Scientist: The target is a bacterial PIN domain-containing protein: MRLLLDTVILIYAVESPERLSKRAIAALENPENILELSAVSLSEIAIKTALGKLKVSAALARQAVEDLDIRILPYTAGHAFHLFDLPLHHSDPFDRQIIAQAMHERIPIVTCDEKFSLYNGIKLVW

The starting minibinder is: MIFKSAEEILRALQRAKDEGDVSAFQFLLIIFRRHARRFPPSPEEVEEYEREAEEMWEELKREEAE

The two are predicted to dock like this:
Amino acid sequence: MRLLLDTVILIYAVESPERLSKRAIAALENPENILELSAVSLSEIAIKTALGKLKVSAALARQAVEDLDIRILPYTAGHAFHLFDLPLHHSDPFDRQIIAQAMHERIPIVTCDEKFSLYNGIKLVW
Amino acid sequence: MIFKSAEEILRALQRAKDEGDVSAFQFLLIIFRRHARRFPPSPEEVEEYEREAEEMWEELKREEAE
Repeated sequence: MRLLLDTVILIYAVESPERLSKRAIAALENPENILELSAVSLSEIAIKTALGKLKVSAALARQAVEDLDIRILPYTAGHAFHLFDLPLHHSDPFDRQIIAQAMHERIPIVTCDEKFSLYNGIKLVW
Repeated sequence: MIFKSAEEILRALQRAKDEGDVSAFQFLLIIFRRHARRFPPSPEEVEEYEREAEEMWEELKREEAE
């Protein structure tokens, strides 16, 4: 099944895997799952690392994507138009874009963030 | 790091274990379990490699707790 990874899930897998839930680990380990990461998540990592809020180099992010056989999900105009209909439950623009993609594509999100549960019609893996 | 065989991943797991690097070991174990079917030609070989990795994990956990 297709699974869209929240940005922090990739960071935890590389730096602090003990913070991943058992369900998240099982989801990452299962080769039948097609793991996807939003292009928005790469931008989030780059921006926050430049600001000193994360310590994830481009090389480390690229290696993790390759090691987990992650597909990068492009952010399209179709995804952006879905944002017009997205309820405002929280203000993080990266999170809102990722949620819009998951709803548009009809794929579950792997995330530990409880705020994602506020959106109807989205499946979460935690 | 791109792994070309289960043997390469097992060697990396052993190295992480020897260094006491718990986080690296956990990540490598996820990678191993995700890709195990692509390396060996049979399910029996996959099970043996996974058993070896589990044994290394249990030893590493005991050493960390000390």

All structures and binding outcomes here are predictions, not measurements.

What happens with Phe27Arg and Ile30Leu in the binder?

Colleague: The pair is predicted to weaken binding. Both positions lie in the binder's second helix, where Phe27 rests against target Ala13, Val14, Asp67 and Leu68, and Ile30 against target Leu28 and Glu29. The variant cannot be placed reliably on the target. A charge in that largely nonpolar patch is a plausible cause, though neither swap is tested alone. The starting design remains the parent sequence.

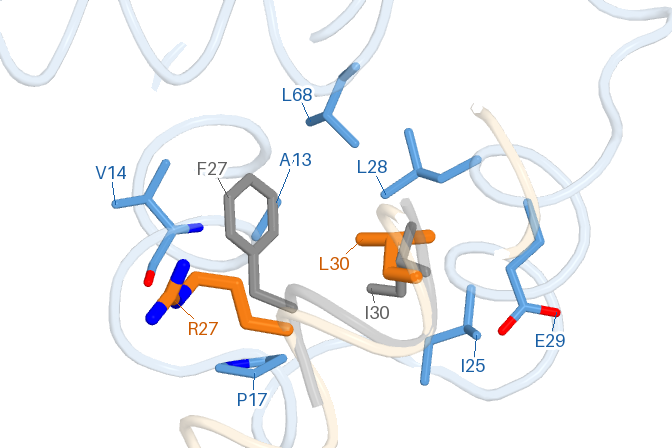
Phe27Arg and Ile30Leu, with old side chains in gray, new ones in orange, and target residues including Ala13, Val14, Leu28 and Leu68 in blue. In every panel, a dashed line is a polar contact in that particular model; the text goes by what most predictions agree on, which may be fewer bonds.

Scientist: What about Ile2Arg with Ile31Val?

Colleague: Predicted affinity increases, and both swaps enter the parent sequence. In the binder's opening loop, Ile2 only grazes target Glu66 and Asp67. Arg2 lies against target Gln63 and Asp67, forms a salt bridge with Asp67, and hydrogen-bonds through its backbone to target Glu66. In the second helix, Val31 keeps the contact with target Asp67 and adds Leu68. Binder Met1 also meets Asp67, while backbone hydrogen bonds from Met1 to target Gln63 and from binder Arg34 to target Glu29 disappear. A positive charge seems suited to this acidic patch, but either swap could be responsible.

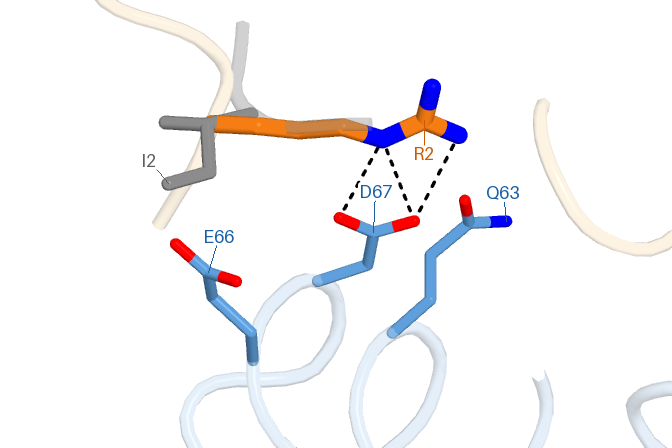
Ile2Arg beside target Gln63, Glu66 and Asp67.

Scientist: And Glu66Gln, at the binder's own C-terminus?

Colleague: Predicted binding is about the same, so the swap is not kept. It removes a negative charge, but neither side chain has a lasting contact with the target.

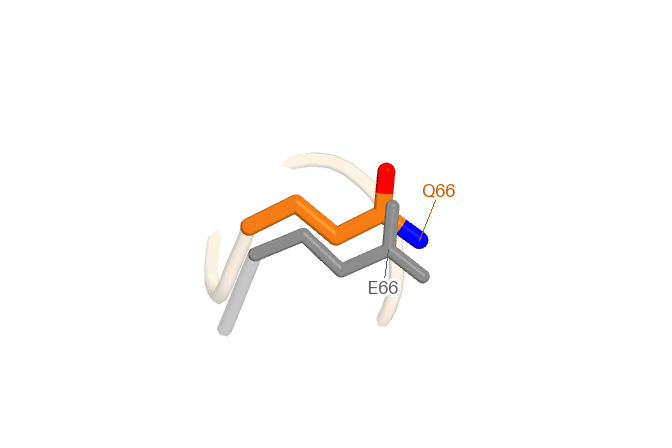
Binder Glu66Gln, with no target residue near enough to draw.

Scientist: How does Ser23Asp fare in the second helix?

Colleague: It leaves predicted affinity essentially unchanged, and Ser23 stays. Serine hydrogen-bonds to the backbone of target Glu15. Aspartate instead leans against target Glu15 and Pro17, close to the like charge of Glu18. The new contacts may offset the lost bond and the repulsion, or the position may simply contribute little.

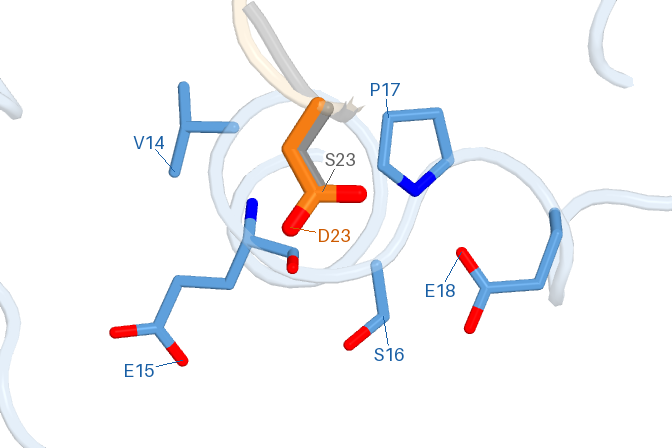
Ser23Asp beside the target stretch from Val14 to Glu18.

Scientist: What does Pro40Val do?

Colleague: It gives a large predicted gain and joins the parent sequence. Neither residue makes steady contact with the target from this loop after the second helix, and binder Met1 loses its contact with target Asp67, so the contacts don't explain the result. Replacing proline frees the backbone, which might let the helices settle more favorably.

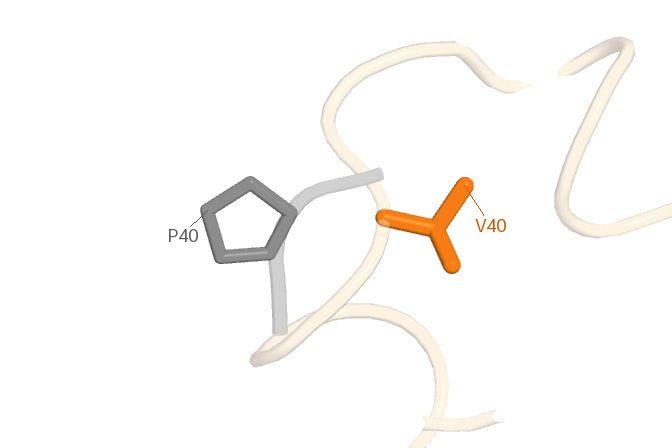
Pro40Val, with no target residue close enough to show.

Scientist: And Ser42Asp, in the same loop?

Colleague: This variant is predicted to bind more tightly, so Asp42 is carried forward. Again, neither side chain engages the target. Aspartate often stabilizes the start of a helix, and it could do so for the third helix here, but that is conjecture.

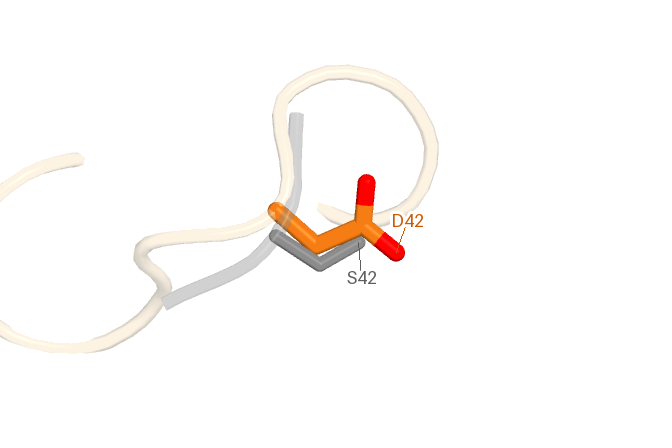
Ser42Asp, with no target residue within drawing range.

Scientist: What comes of combining Ala36Leu with Glu66Gln?

Colleague: Together they are predicted to improve binding, and both are kept. Neither position 36, in the second helix, nor the terminal position 66 holds a target contact before or after, and binder Arg2 loses its close fit against target Asp67, so the interface offers no explanation. Glu66Gln alone is neutral in an earlier parent sequence, which hints at a role for leucine, perhaps in firming up the fold, but Ala36Leu is not tested by itself.

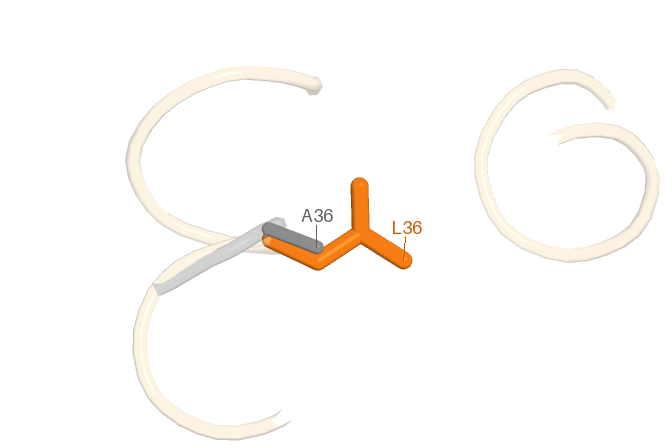
Ala36Leu, with no target residue near enough to appear.

Scientist: How about Gln26Leu with Arg38Lys?

Colleague: There is no appreciable predicted change, and the parent sequence stands. Both sit in the second helix. Leu26 lies against target Pro17 just as Gln26 does, suggesting that this contact doesn't need the amide. Binder Arg38 pairs with target Asp69 in the starting design but has no stable partner in the current parent sequence, and Lys38 finds none either. Binder Arg2 regains its fit against target Asp67.

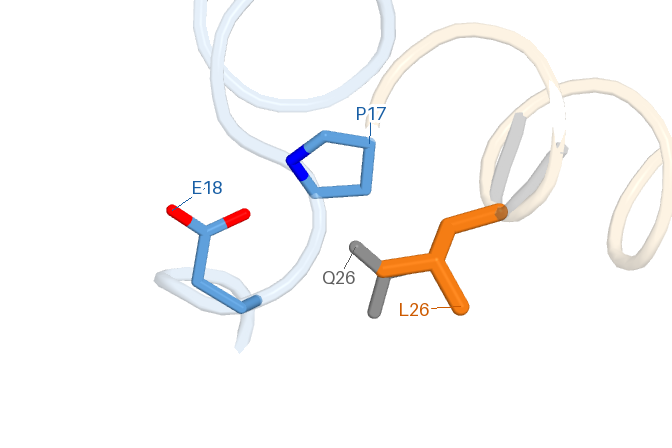
Gln26Leu beside target Pro17 and Glu18.

Scientist: What happens with Arg34Phe and His35Arg?

Colleague: Predicted affinity decreases sharply, and neither is kept. From the second helix, Arg34 hydrogen-bonds to the backbone of target Leu28, Asn30, Asn33 and Leu68, while lying against Glu29, Leu35 and Leu68. Phe34 touches target Leu28, Glu29 and Leu68, but its ring cannot donate those bonds. His35 bonds to the backbone of target Asp67, whereas Arg35 contacts Leu68 and forms a salt bridge with Asp69.

The binder also shifts: its Arg2 trades a salt bridge with target Asp67 for one with Asp69, and its Ser23 loses the bond to target Glu15. Losing the Arg34 network is a likely cause, although the two swaps are not separated here.

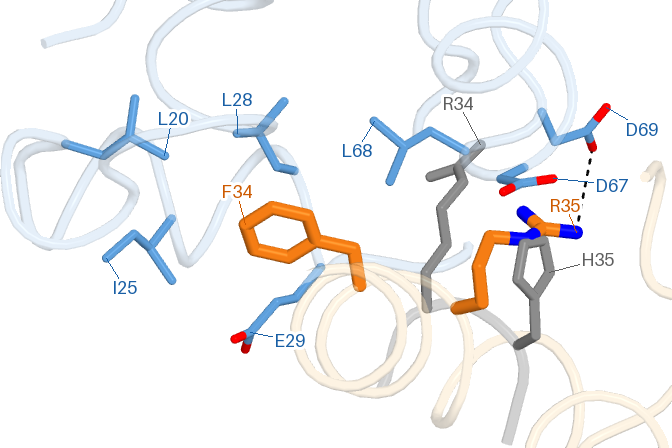
Arg34Phe and His35Arg among target residues including Leu28, Glu29, Asp67, Leu68 and Asp69.

Scientist: And two lysines, Ile30Lys and Arg34Lys?

Colleague: That variant is predicted to bind far more weakly and is set aside. No dependable bound arrangement emerges, so the new contacts are unknown. Ile30Lys puts a charge where a nonpolar side chain meets target Leu28 and Glu29. Arg34Lys keeps the charge but gives up the flat guanidinium group, which can bond to several backbone oxygens at once. Either change could contribute.

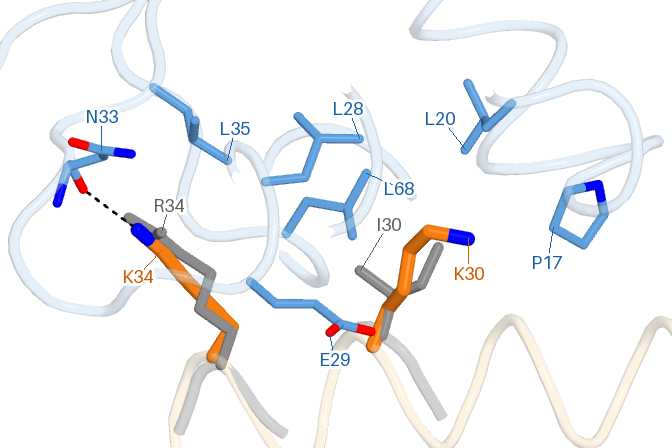
Ile30Lys and Arg34Lys with target residues including Leu28, Glu29, Asn33, Leu35 and Leu68.

Scientist: What does Arg34Leu do alone?

Colleague: It brings a large predicted loss, so Arg34 stays. This single swap leaves the binder without a reliable placement. Leucine offers nonpolar surface but no side-chain hydrogen bonds to the target backbone. Together with the phenylalanine and lysine variants, this suggests that the site needs arginine's reach and bonding geometry, beyond bulk or charge.

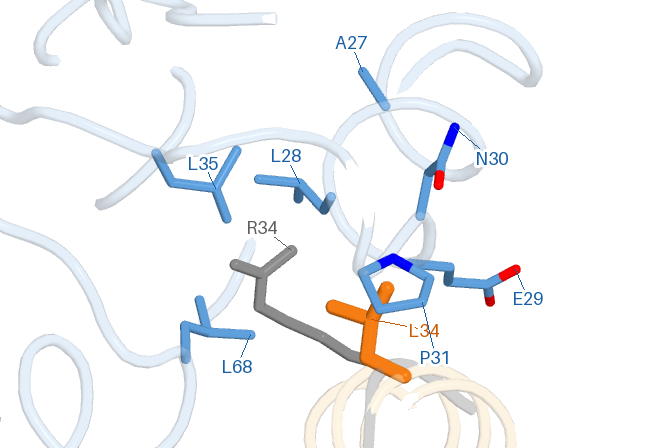
Arg34Leu laid onto the parent sequence's pose, with target residues including Leu28, Asn30, Leu35 and Leu68.

Scientist: And His35Lys?

Colleague: Predicted affinity holds about level, and His35 remains. Lysine preserves the hydrogen bond to the backbone of target Asp67 and adds a salt bridge with Asp69. Binder Arg2 gains hydrogen bonds to target Gln63 and Glu66, and binder Arg34 reaches target Pro31. The added polar contacts may do little more than repay the cost of shedding water.

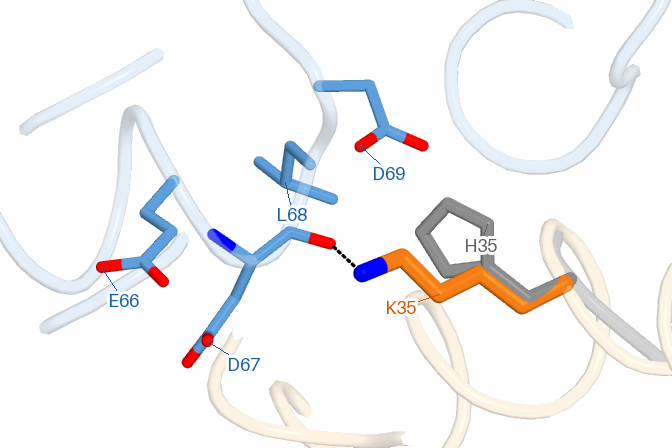
His35Lys beside target Glu66, Asp67, Leu68 and Asp69.

Scientist: How does Met1Ser with His35Asn compare?

Colleague: It is predicted to bind about as well as the parent sequence, which is retained. Met1 rests on target Asp67 in the current model, while Ser1 bonds through its backbone to target Asp69. Asn35 gives up histidine's hydrogen bond and only brushes target Asp67 and Asp69. Binder Arg2 leaves target Gln63, and binder Arg34 exchanges its close fit against target Leu68 for Pro31. The bond from position 35 seems dispensable, at least in this combination.

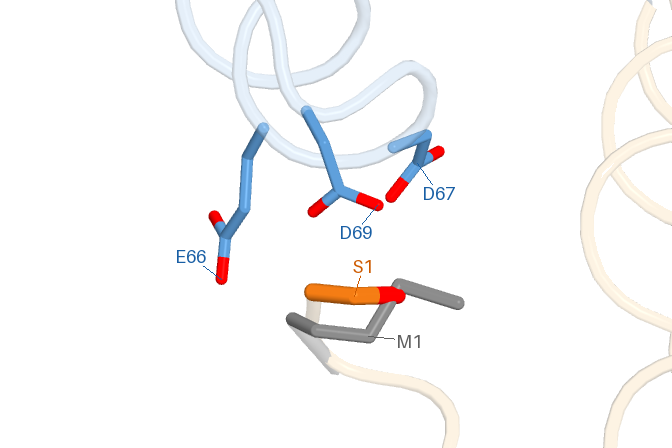
Met1Ser near target Glu66, Asp67 and Asp69.

Scientist: What about Val31Arg?

Colleague: The swap is predicted to impair binding and is dropped. Val31 fits against target Asp67 and Leu68. Arg31 adds a salt bridge with Asp67 and a hydrogen bond to its backbone, but loses Leu68. Meanwhile, binder Arg2 loses its own bridge to Asp67 and its contact with target Gln63, and binder Phe27 loses target Ala64. New contacts elsewhere, including a salt bridge from binder Arg37 to target Glu29, apparently don't compensate. Arg31 may compete with Arg2 for one aspartate and crowd a spot better suited to a small nonpolar residue.

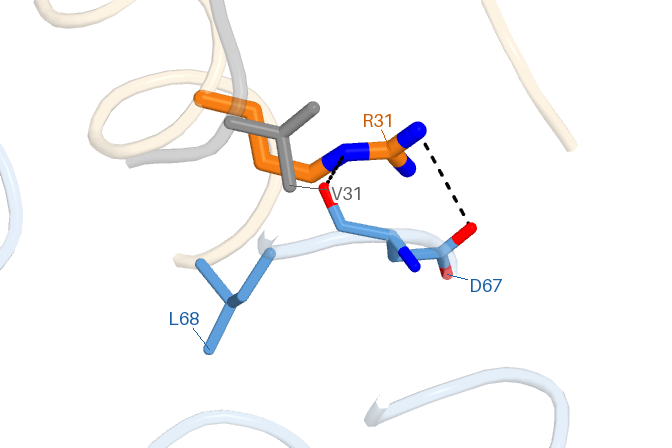
Val31Arg beside target Asp67 and Leu68.

Scientist: What is the effect of Ser23Val?

Colleague: There is neither a clear predicted gain nor a loss, so serine stays. Valine replaces the hydrogen bond to target Glu15 with surface contact against Glu15 and Pro17. Since aspartate is tolerated too, that bond appears optional.

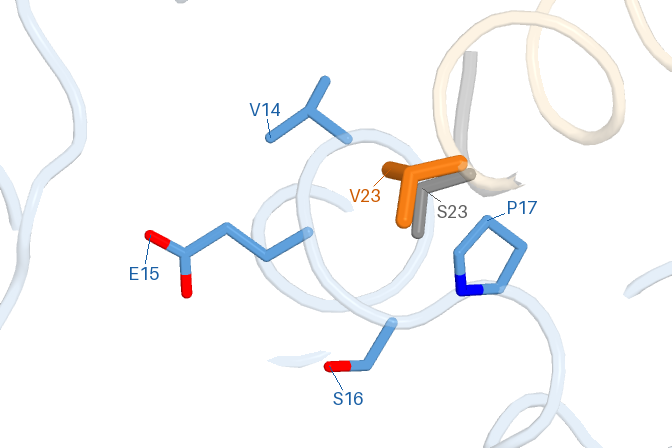
Ser23Val beside target Val14, Glu15, Ser16 and Pro17.

Scientist: And Gln26Lys?

Colleague: Predicted binding hardly moves, and the swap is not adopted. Lysine lies against target Pro17, as glutamine and leucine do, and forms no salt bridge with nearby Glu18. Binder Arg2 gains a backbone hydrogen bond to target Glu66. The hydrocarbon portion of each side chain at position 26 probably suffices to cover the proline.

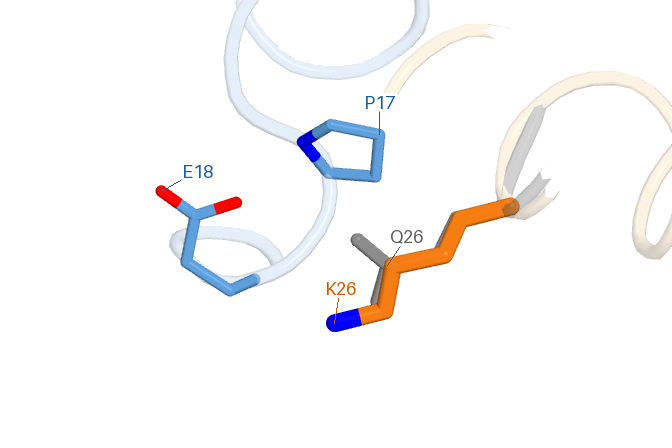
Gln26Lys next to target Pro17 and Glu18.

Scientist: What about Arg38Lys with Leu60Phe?

Colleague: Predicted affinity is much the same, and neither is carried forward. Position 38 in the second helix and position 60 in the third have no persistent target contact before or after, and each swap preserves the side chain's charged or nonpolar character.

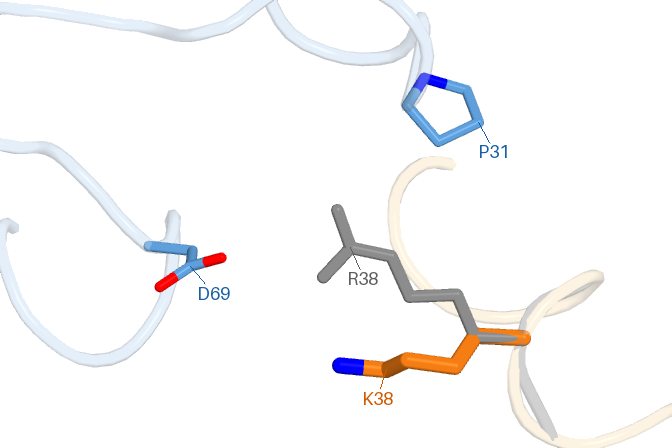
Arg38Lys with target Pro31 and Asp69.

Scientist: Which design ranks best overall?

Colleague: The one carrying Ile2Arg, Ile31Val, Ala36Leu, Pro40Val, Ser42Asp and Glu66Gln. It is predicted to bind far more tightly than the start, and its interface is modelled with confidence.

Its sequence is: MRFKSAEEILRALQRAKDEGDVSAFQFLLIVFRRHLRRFVPDPEEVEEYEREAEEMWEELKREEAQ

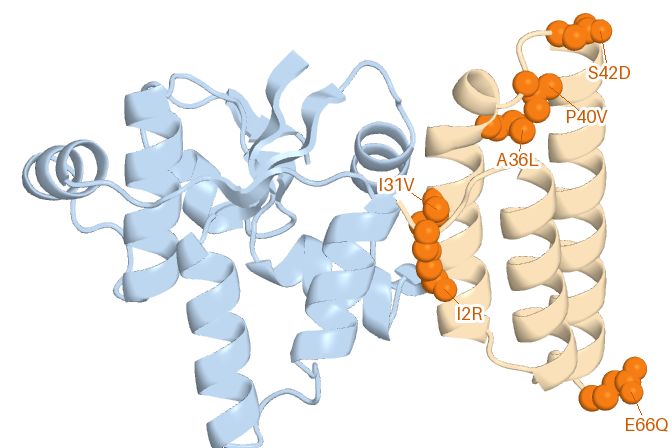
The whole final complex, with the target in pale blue, the binder in pale orange, and side chains that differ from the start as orange spheres.

Scientist: So what does this target want from a binder?

Colleague: The predictions favor an interface carried by the binder's second helix, with Arg34 bonding to the backbone of target Leu28, Asn30, Asn33 and Leu68. Around it they favor nonpolar side chains: aromatic Phe27 against target Ala13, Val14, Ala64 and Leu68, Ile30 against target Leu28, and compact Val31 against target Asp67 and Leu68. Binder Arg2 and Arg33 supply positive charges for target Asp67 and Glu29, respectively. Binder positions 23, 26 and 35 tolerate several chemistries.

Away from the interface, the predictions favor Val40 and Asp42 in the binder's loop, and Leu36 together with Gln66. They argue against replacing Arg34 or putting arginine at position 31 and, less certainly because those swaps come in pairs, against positive charges at 27 and 30. Even on this acidic surface, an extra salt bridge does not by itself bring a predicted gain.